The starting design is a 76-residue minibinder, a short strand followed by three helices, set against a nuclear transport factor 2 family protein. All structures and binding outcomes here come from computation; none has been measured.

Target: MAELTAQYALGVNQGWEGAAVDINALSDIFAPDAVWQSRMMGVRAAGLEAIVVGVEEGTRATDFAMHSYTNPVIQIDGERAHARWLLFIASRRHAGPPNMVYLEDVIGYVRTESGWRIQSVERRFGMELVEDASSHRNG

Starting design: RLLLADELSQMHNDLIERIKEKVKEKSKGKDPDELYELIMEIQNKIGEYSFLHGGGSVVQFIYERRDFVDEYLKNL

Computed backbone of the complex, before any changes:
Amino acid sequence: MAELTAQYALGVNQGWEGAAVDINALSDIFAPDAVWQSRMMGVRAAGLEAIVVGVEEGTRATDFAMHSYTNPVIQIDGERAHARWLLFIASRRHAGPPNMVYLEDVIGYVRTESGWRIQSVERRFGMELVEDASSHRNG
Amino acid sequence: RLLLADELSQMHNDLIERIKEKVKEKSKGKDPDELYELIMEIQNKIGEYSFLHGGGSVVQFIYERRDFVDEYLKNL
């Protein structure tokens, strides 16, 4: 599970030598009916196809992204598991200011004949540090 | 600048209220609920691509949704 979660982070990292988004790896990471969501932000992607489309579109908009998963609390129950992960993301979108976000991902896993797969991600944002240079600000 | 979870949630809630007010004004008393639901469905799709990879920025997500809605309603 920790290896699988690291492979997910590797597959969506970008912006330095040796880092390239790997869309084809997502089908080996996520279950076909996986759900990615943030209830806090009202976002839900249901199914591998929606997740792949979301990653493809977001990759085009991003110069740099680094995902650092740490400190998992893992519970395993037979063919299922879940973990609470701390996640740090440093990123910059095109023409945007750099940002840093510290958050929690609650990840559900299911064991298949082909190994473990991510079944669910619930993202819970904790804090964001962003440069004060956005043209979107009033004033 | 540092923003905590409650502040990020408030920025999101402010955006939702702004969208509701803009839709009400644009619909001029016709059926605003249908237009609101369409805009929120499109906003969810924008959110999917903003959070599933590369960036986790809530602030940037909120600005992108605001700009999209403003431009979409301007052209109706």

Binder R1, L3 and A5 pair backbone to backbone with target V130, E128 and G126. On the second helix, binder F51 and L52 flank target W36, and the loop after them brings H53 to the target's helices and S57 to its E128. Below, mutated residues are always the binder's, and the partners they touch are the target's.

The first variant is A5S+L52I. A5 bonds to the G126 backbone, and L52 nestles among W36, A45, I51 and G54. The pair is predicted to be damaging. S5 keeps its bond, but I52 only grazes W36 and G54, suggesting that a side chain branched close to the backbone fits poorly here.

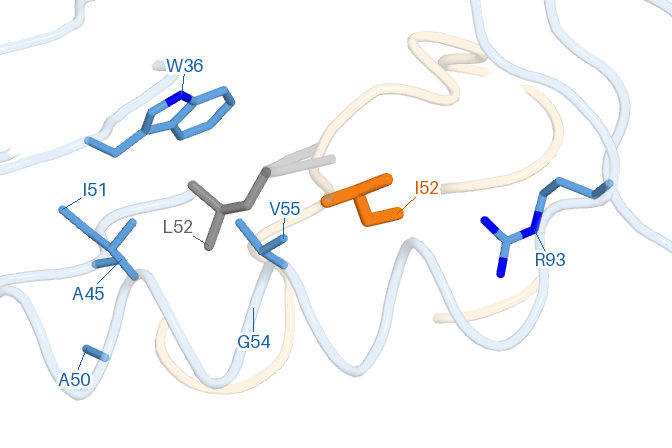
L52I beside target W36, A45, I51 and G54, with the old side chain gray, the new one orange and target residues blue. Only one of the repeated predictions is pictured each time, with dashes for its possible hydrogen bonds; the text follows the consensus of the predictions, so the two can differ.

L52I+Y63R changes the same leucine and a tyrosine resting against H136. The predicted effect is severely damaging. The binder cannot be placed reliably, so no contacts explain the result.

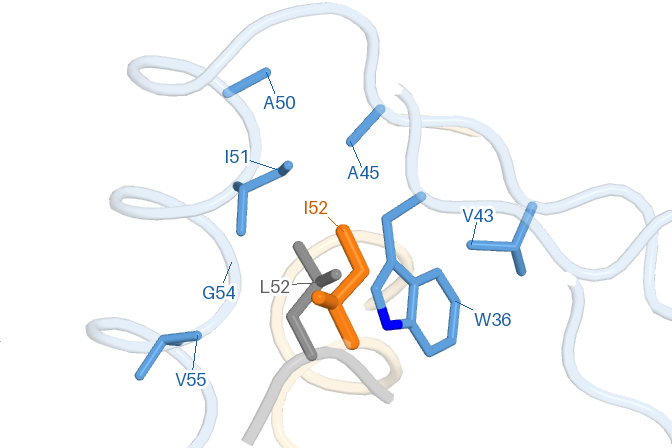
L52I with target W36, A45, I51 and G54.

In E48V+S50H, the glutamate being replaced lies against R44 and A45, and the serine hardly reaches R93. This variant is predicted to be advantageous and becomes the current lead. V48 touches A45, H50 hydrogen-bonds to R93, and binder H53 gains bonds to V12 and Q14. A compact nonpolar group and a longer polar one may each suit their surroundings, though their contributions cannot be separated.

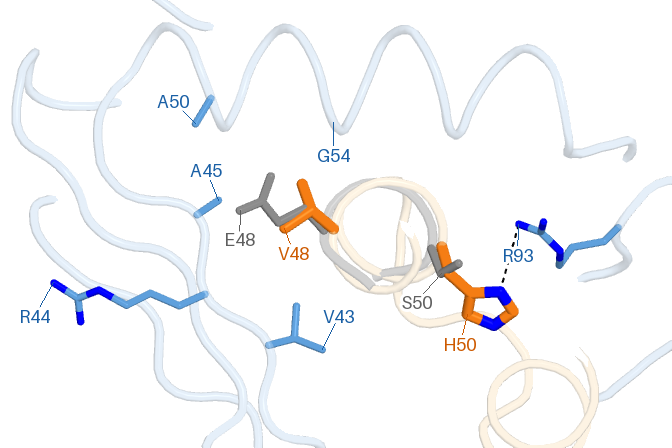
E48V and S50H with target R44, A45 and R93.

N44T+L52F alters an asparagine bonded to the R44 backbone and the leucine beside W36. It is predicted to be damaging. T44 bonds to the G42 backbone instead, while F52 keeps leucine's partners and adds A45. The contacts offer no clear cause.

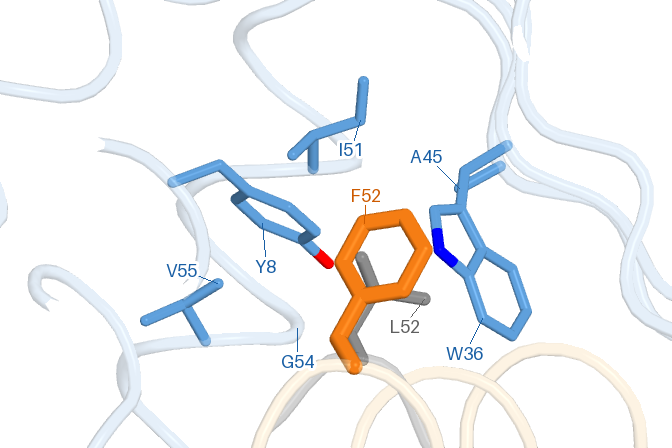
L52F among target W36, A45, I51 and V55.

S57T+Y63F replaces a serine that touches N99 and bonds to E128, and a tyrosine contacting H136 and R137. The prediction is again damaging. T57 touches N99 and V130 without the E128 bond, and F63 has no lasting partner. Either loss could matter.

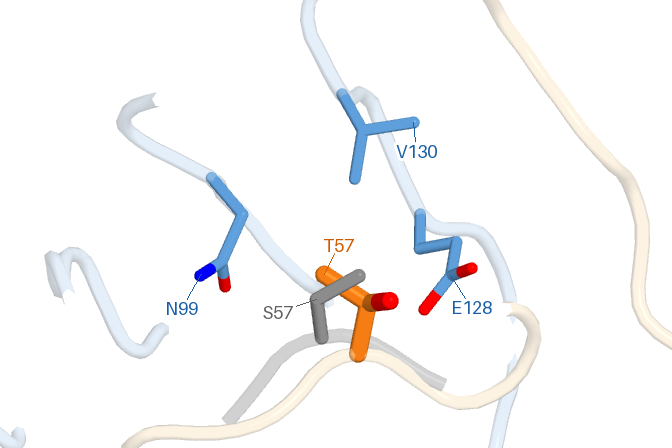
S57T with target N99, E128 and V130.

Next comes L8R+Y49R+G55W+Q60S. L8 meets M127 and E128, Y49 meets E57, G55 skims I89, S91 and V101, and Q60 touches R93. Together these are predicted to be severely damaging, leaving no dependable binding geometry. Tryptophan may crowd the loop, but that is conjecture.

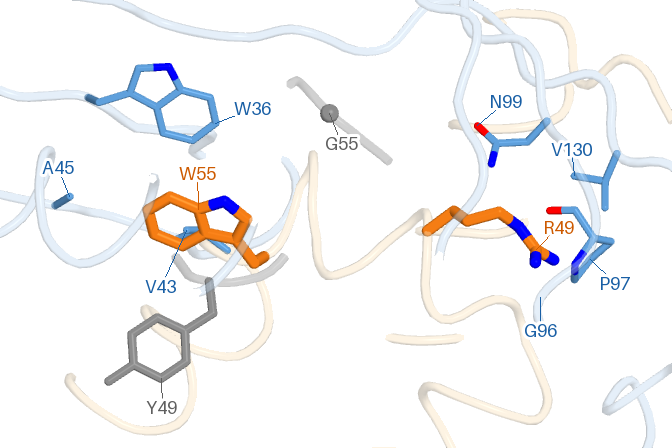
Y49R and G55W laid onto the earlier design's pose, with target W36, V43, P97 and N99.

R1K+L8A changes an arginine paired with the V130 backbone, close to the like-charged R137, and the leucine against M127 and E128. A severely damaging result is predicted. K1 retains the pairing, but A8 touches F125 instead, and binder F51 loses V43 and F125. Shrinking the leucine may let the binder settle differently.

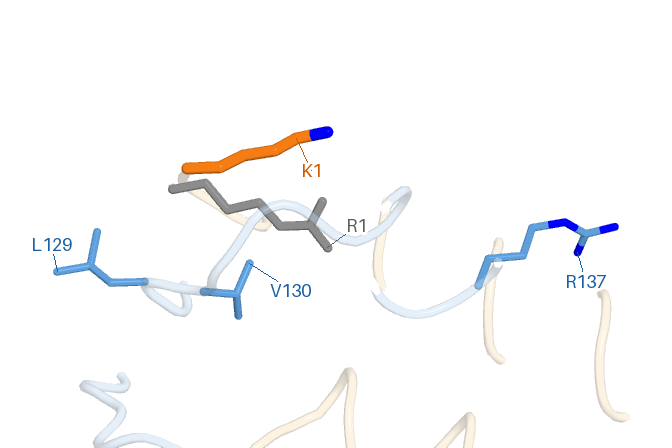
R1K with target L129, V130 and R137.

A5I+N44I+H53L+V59Q involves three residues that bond to G126, R44 and E128 (A5, N44 and V59), plus H53, which bonds to V12, Q14 and H67. The set is predicted to be severely damaging, and its placement is uncertain. Leucine cannot make histidine's side-chain hydrogen bonds, one possible cause among several.

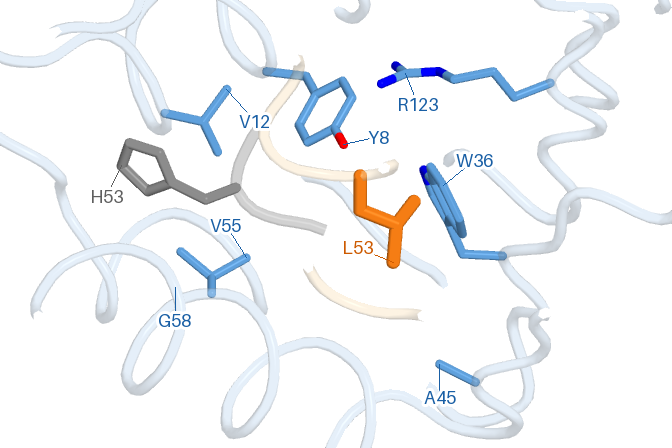
H53L laid onto the earlier design's pose, with target V12, V55 and G58.

In L4F+Q60L, the original leucine brushes G126 and M127, and the glutamine touches R93. The pair is predicted to be advantageous and is carried forward as the current lead. F4 lies against M127, L60 reaches P97 and A133, and binder L2 picks up L129. Added nonpolar contact at the edge of the site plausibly accounts for the gain.

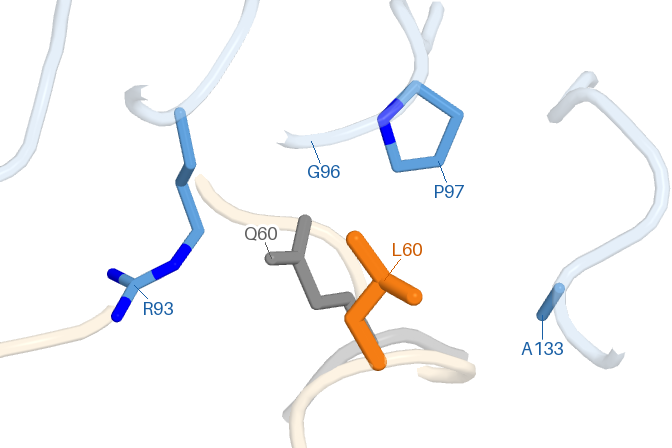
Q60L with target R93, P97 and A133.

Y49Q+L52I replaces a tyrosine lying on V53 and E57, along with the leucine beside W36. This is predicted to be damaging. Q49 keeps only E57, while I52 trades A45 for V55 and gains a backbone bond to Y8. Binder F51 and F61 both lose V43, hinting at a disturbed hydrophobic patch.

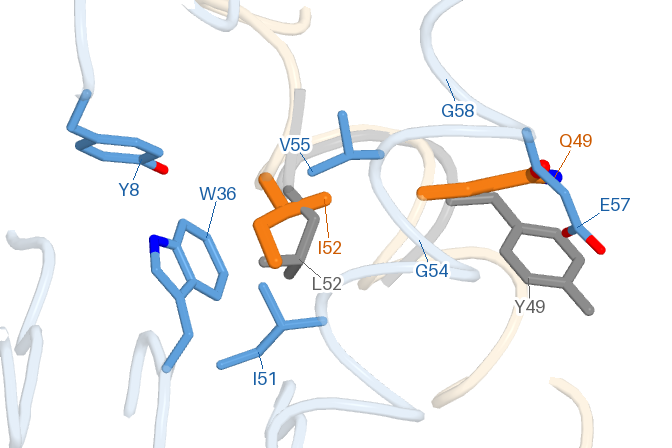
L52I and Y49Q with target W36, I51, V55 and E57.

V48T+Y49S+L52I+H53N changes those two positions again, plus the valine on A45 and the histidine bonded to V12, Q14 and H67. Binding is predicted to suffer severe damage. T48 makes only glancing contact, S49 keeps E57, and I52 loses A45. N53 bonds to T59 but gives up histidine's three bonding partners, probably a costly exchange.

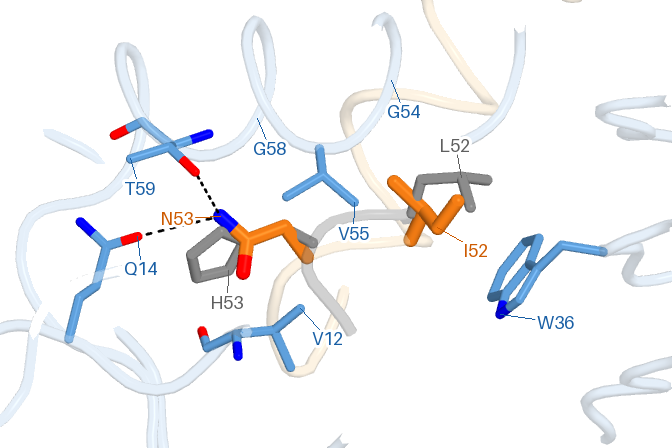
H53N and L52I with target V12, Q14, W36 and T59.

In Q43H+Y49Q+Y63R+R65F, Q43 starts without a steady partner, Y49 touches V53 and E57, Y63 touches A133 and R137, and R65 grazes M41. The combination is predicted to be advantageous and takes over as the current lead. H43 and binder H12 now bond to the M41 backbone, and Q49 bonds to R93, while R63 and F65 make no persistent contact. The new bonds may explain the gain. Y49Q and Y63R each fared badly alongside L52I, which casts further suspicion on the isoleucine.

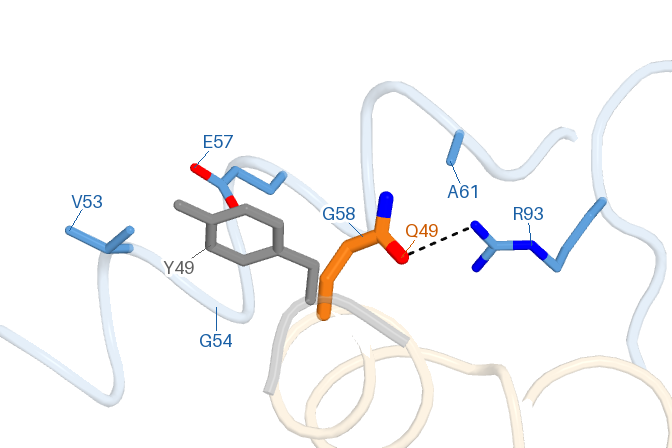
Y49Q with target V53, E57 and R93.

Q49N+S57H+V58W+V59R alters the glutamine bonded to R93 and three residues bonded to E128; V58 also touches M41 and F125, and V59 touches V130. It is predicted to be severely damaging. N49 still holds R93 and W58 adds M40, but H57 and R59 lose their E128 bonds. Both bonds to the M41 backbone also vanish, perhaps displaced by the bulky tryptophan.

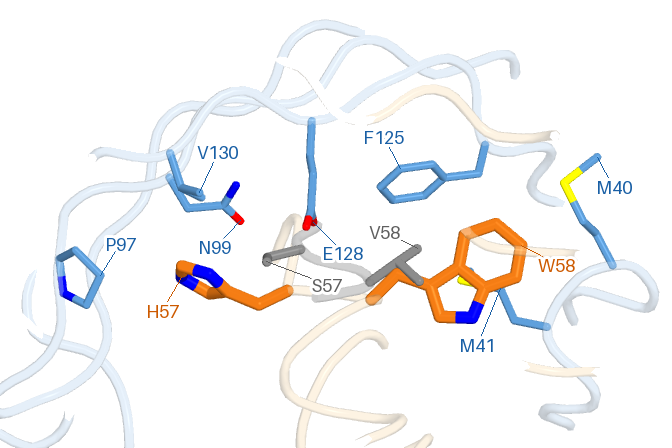
V58W and S57H with target M40, M41, F125 and E128.

V48Y+S57N exchanges the valine on V43 and A45 and the serine bonded to E128. Here too the prediction is severely damaging. Y48 spreads onto R44 and G54, whereas N57 keeps only N99. The extra contact apparently cannot offset the missing E128 bond, or the ring itself is too large.

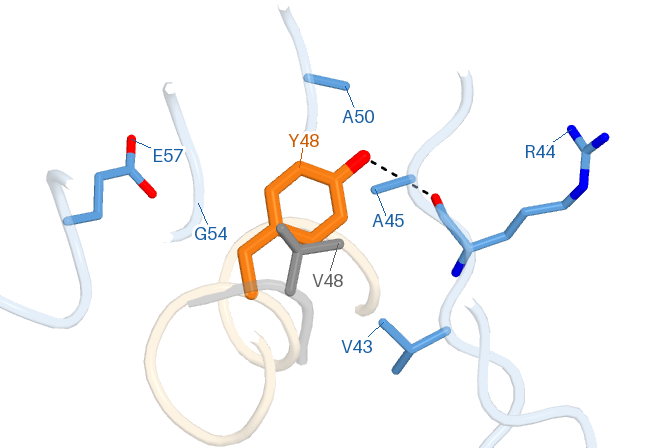
V48Y with target V43, R44, A45 and G54.

A5P+N44T+F51H+L52F changes the residues bonded to G126 and R44, the phenylalanine among W36, M41, V43 and F125, and its neighboring leucine. The outcome is predicted to be severely damaging. P5, which has no amide hydrogen, loses the G126 bond, and T44 loses the R44 bond. F52 drops its bond to Y8, and H51 loses V43 while placing a polar ring in a hydrophobic patch. Any of these could contribute.

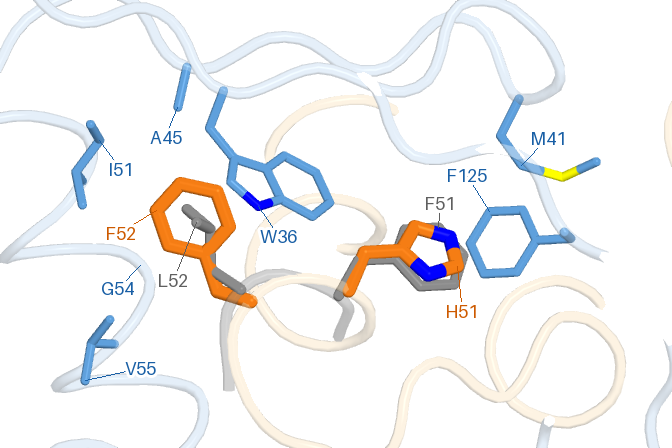
L52F and F51H with target W36, M41, I51 and F125.

In R1Y+V48D+G54S+L60K, R1 begins paired with V130, V48 on V43 and A45, G54 bonded to H67 and S91, and L60 against P97 and V130. These mutations are predicted to be severely damaging. Y1 adds contacts and K60 bonds to P97 and N99, but D48 scarcely meets the target and S54 loses H67. A charge facing nonpolar residues and a less adaptable loop are plausible causes.

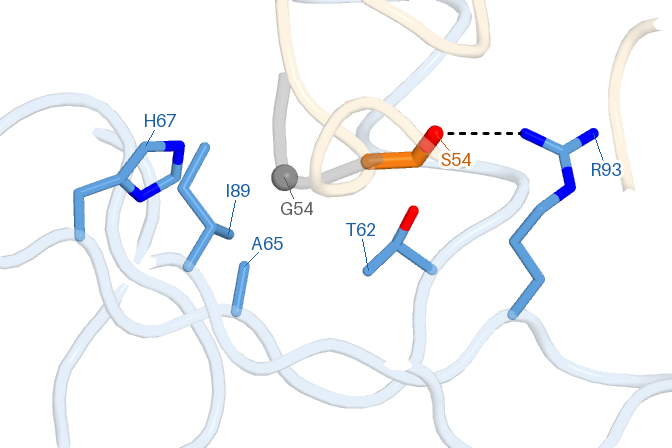
G54S with target T62, A65, H67 and I89.

G56D+S57G replaces a glycine lightly touching I89, V101, F125 and E128, and the serine bonded to E128. The pair is predicted to be damaging. Neither new residue makes firm contact, and binder Q49 loses its R93 bond. As with threonine, histidine and asparagine at position 57, the E128 bond disappears, suggesting that serine's small hydroxyl matters.

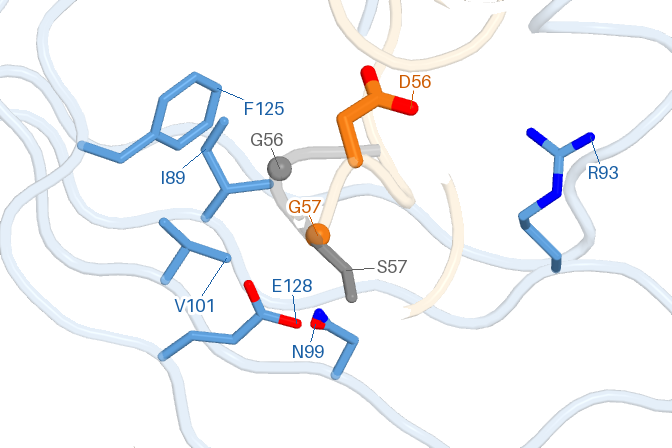
G56D and S57G with target R93, N99, V101 and E128.

The best design overall carries L4F+Q43H+E48V+Y49Q+S50H+Q60L+Y63R+R65F. It is predicted to bind far better than the start, with a confidently modelled interface.

Final design: RLLFADELSQMHNDLIERIKEKVKEKSKGKDPDELYELIMEIHNKIGVQHFLHGGGSVVLFIREFRDFVDEYLKNL

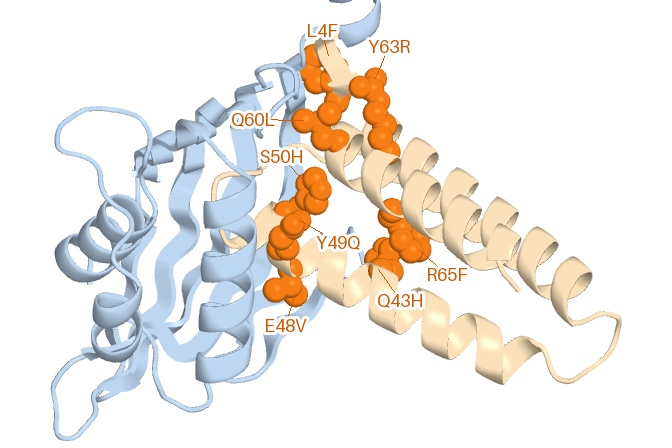
The whole final complex, with the target pale blue, the binder pale orange and side chains that differ from the start as orange spheres.

Every variant combines mutations, so individual preferences remain inferences. The predictions favor a binder that pairs its backbone with target G126, E128 and V130, and covers the hydrophobic surface around target W36, M41, V43 and F125 with F51, L52 and V58. Nonpolar side chains also suit binder positions 4, 48 and 60, with a small one at 48. Polar groups belong where they have partners: H12 and H43 at the target's M41 backbone, N44 at its R44 backbone, Q49 and H50 near its R93, H53 at its V12 and Q14, and S57 at its E128. The predictions argue against isoleucine or phenylalanine at binder position 52, proline at 5, a polar ring at 51, charge or bulk at 48, and replacing L8, H53, S57 or the loop glycines.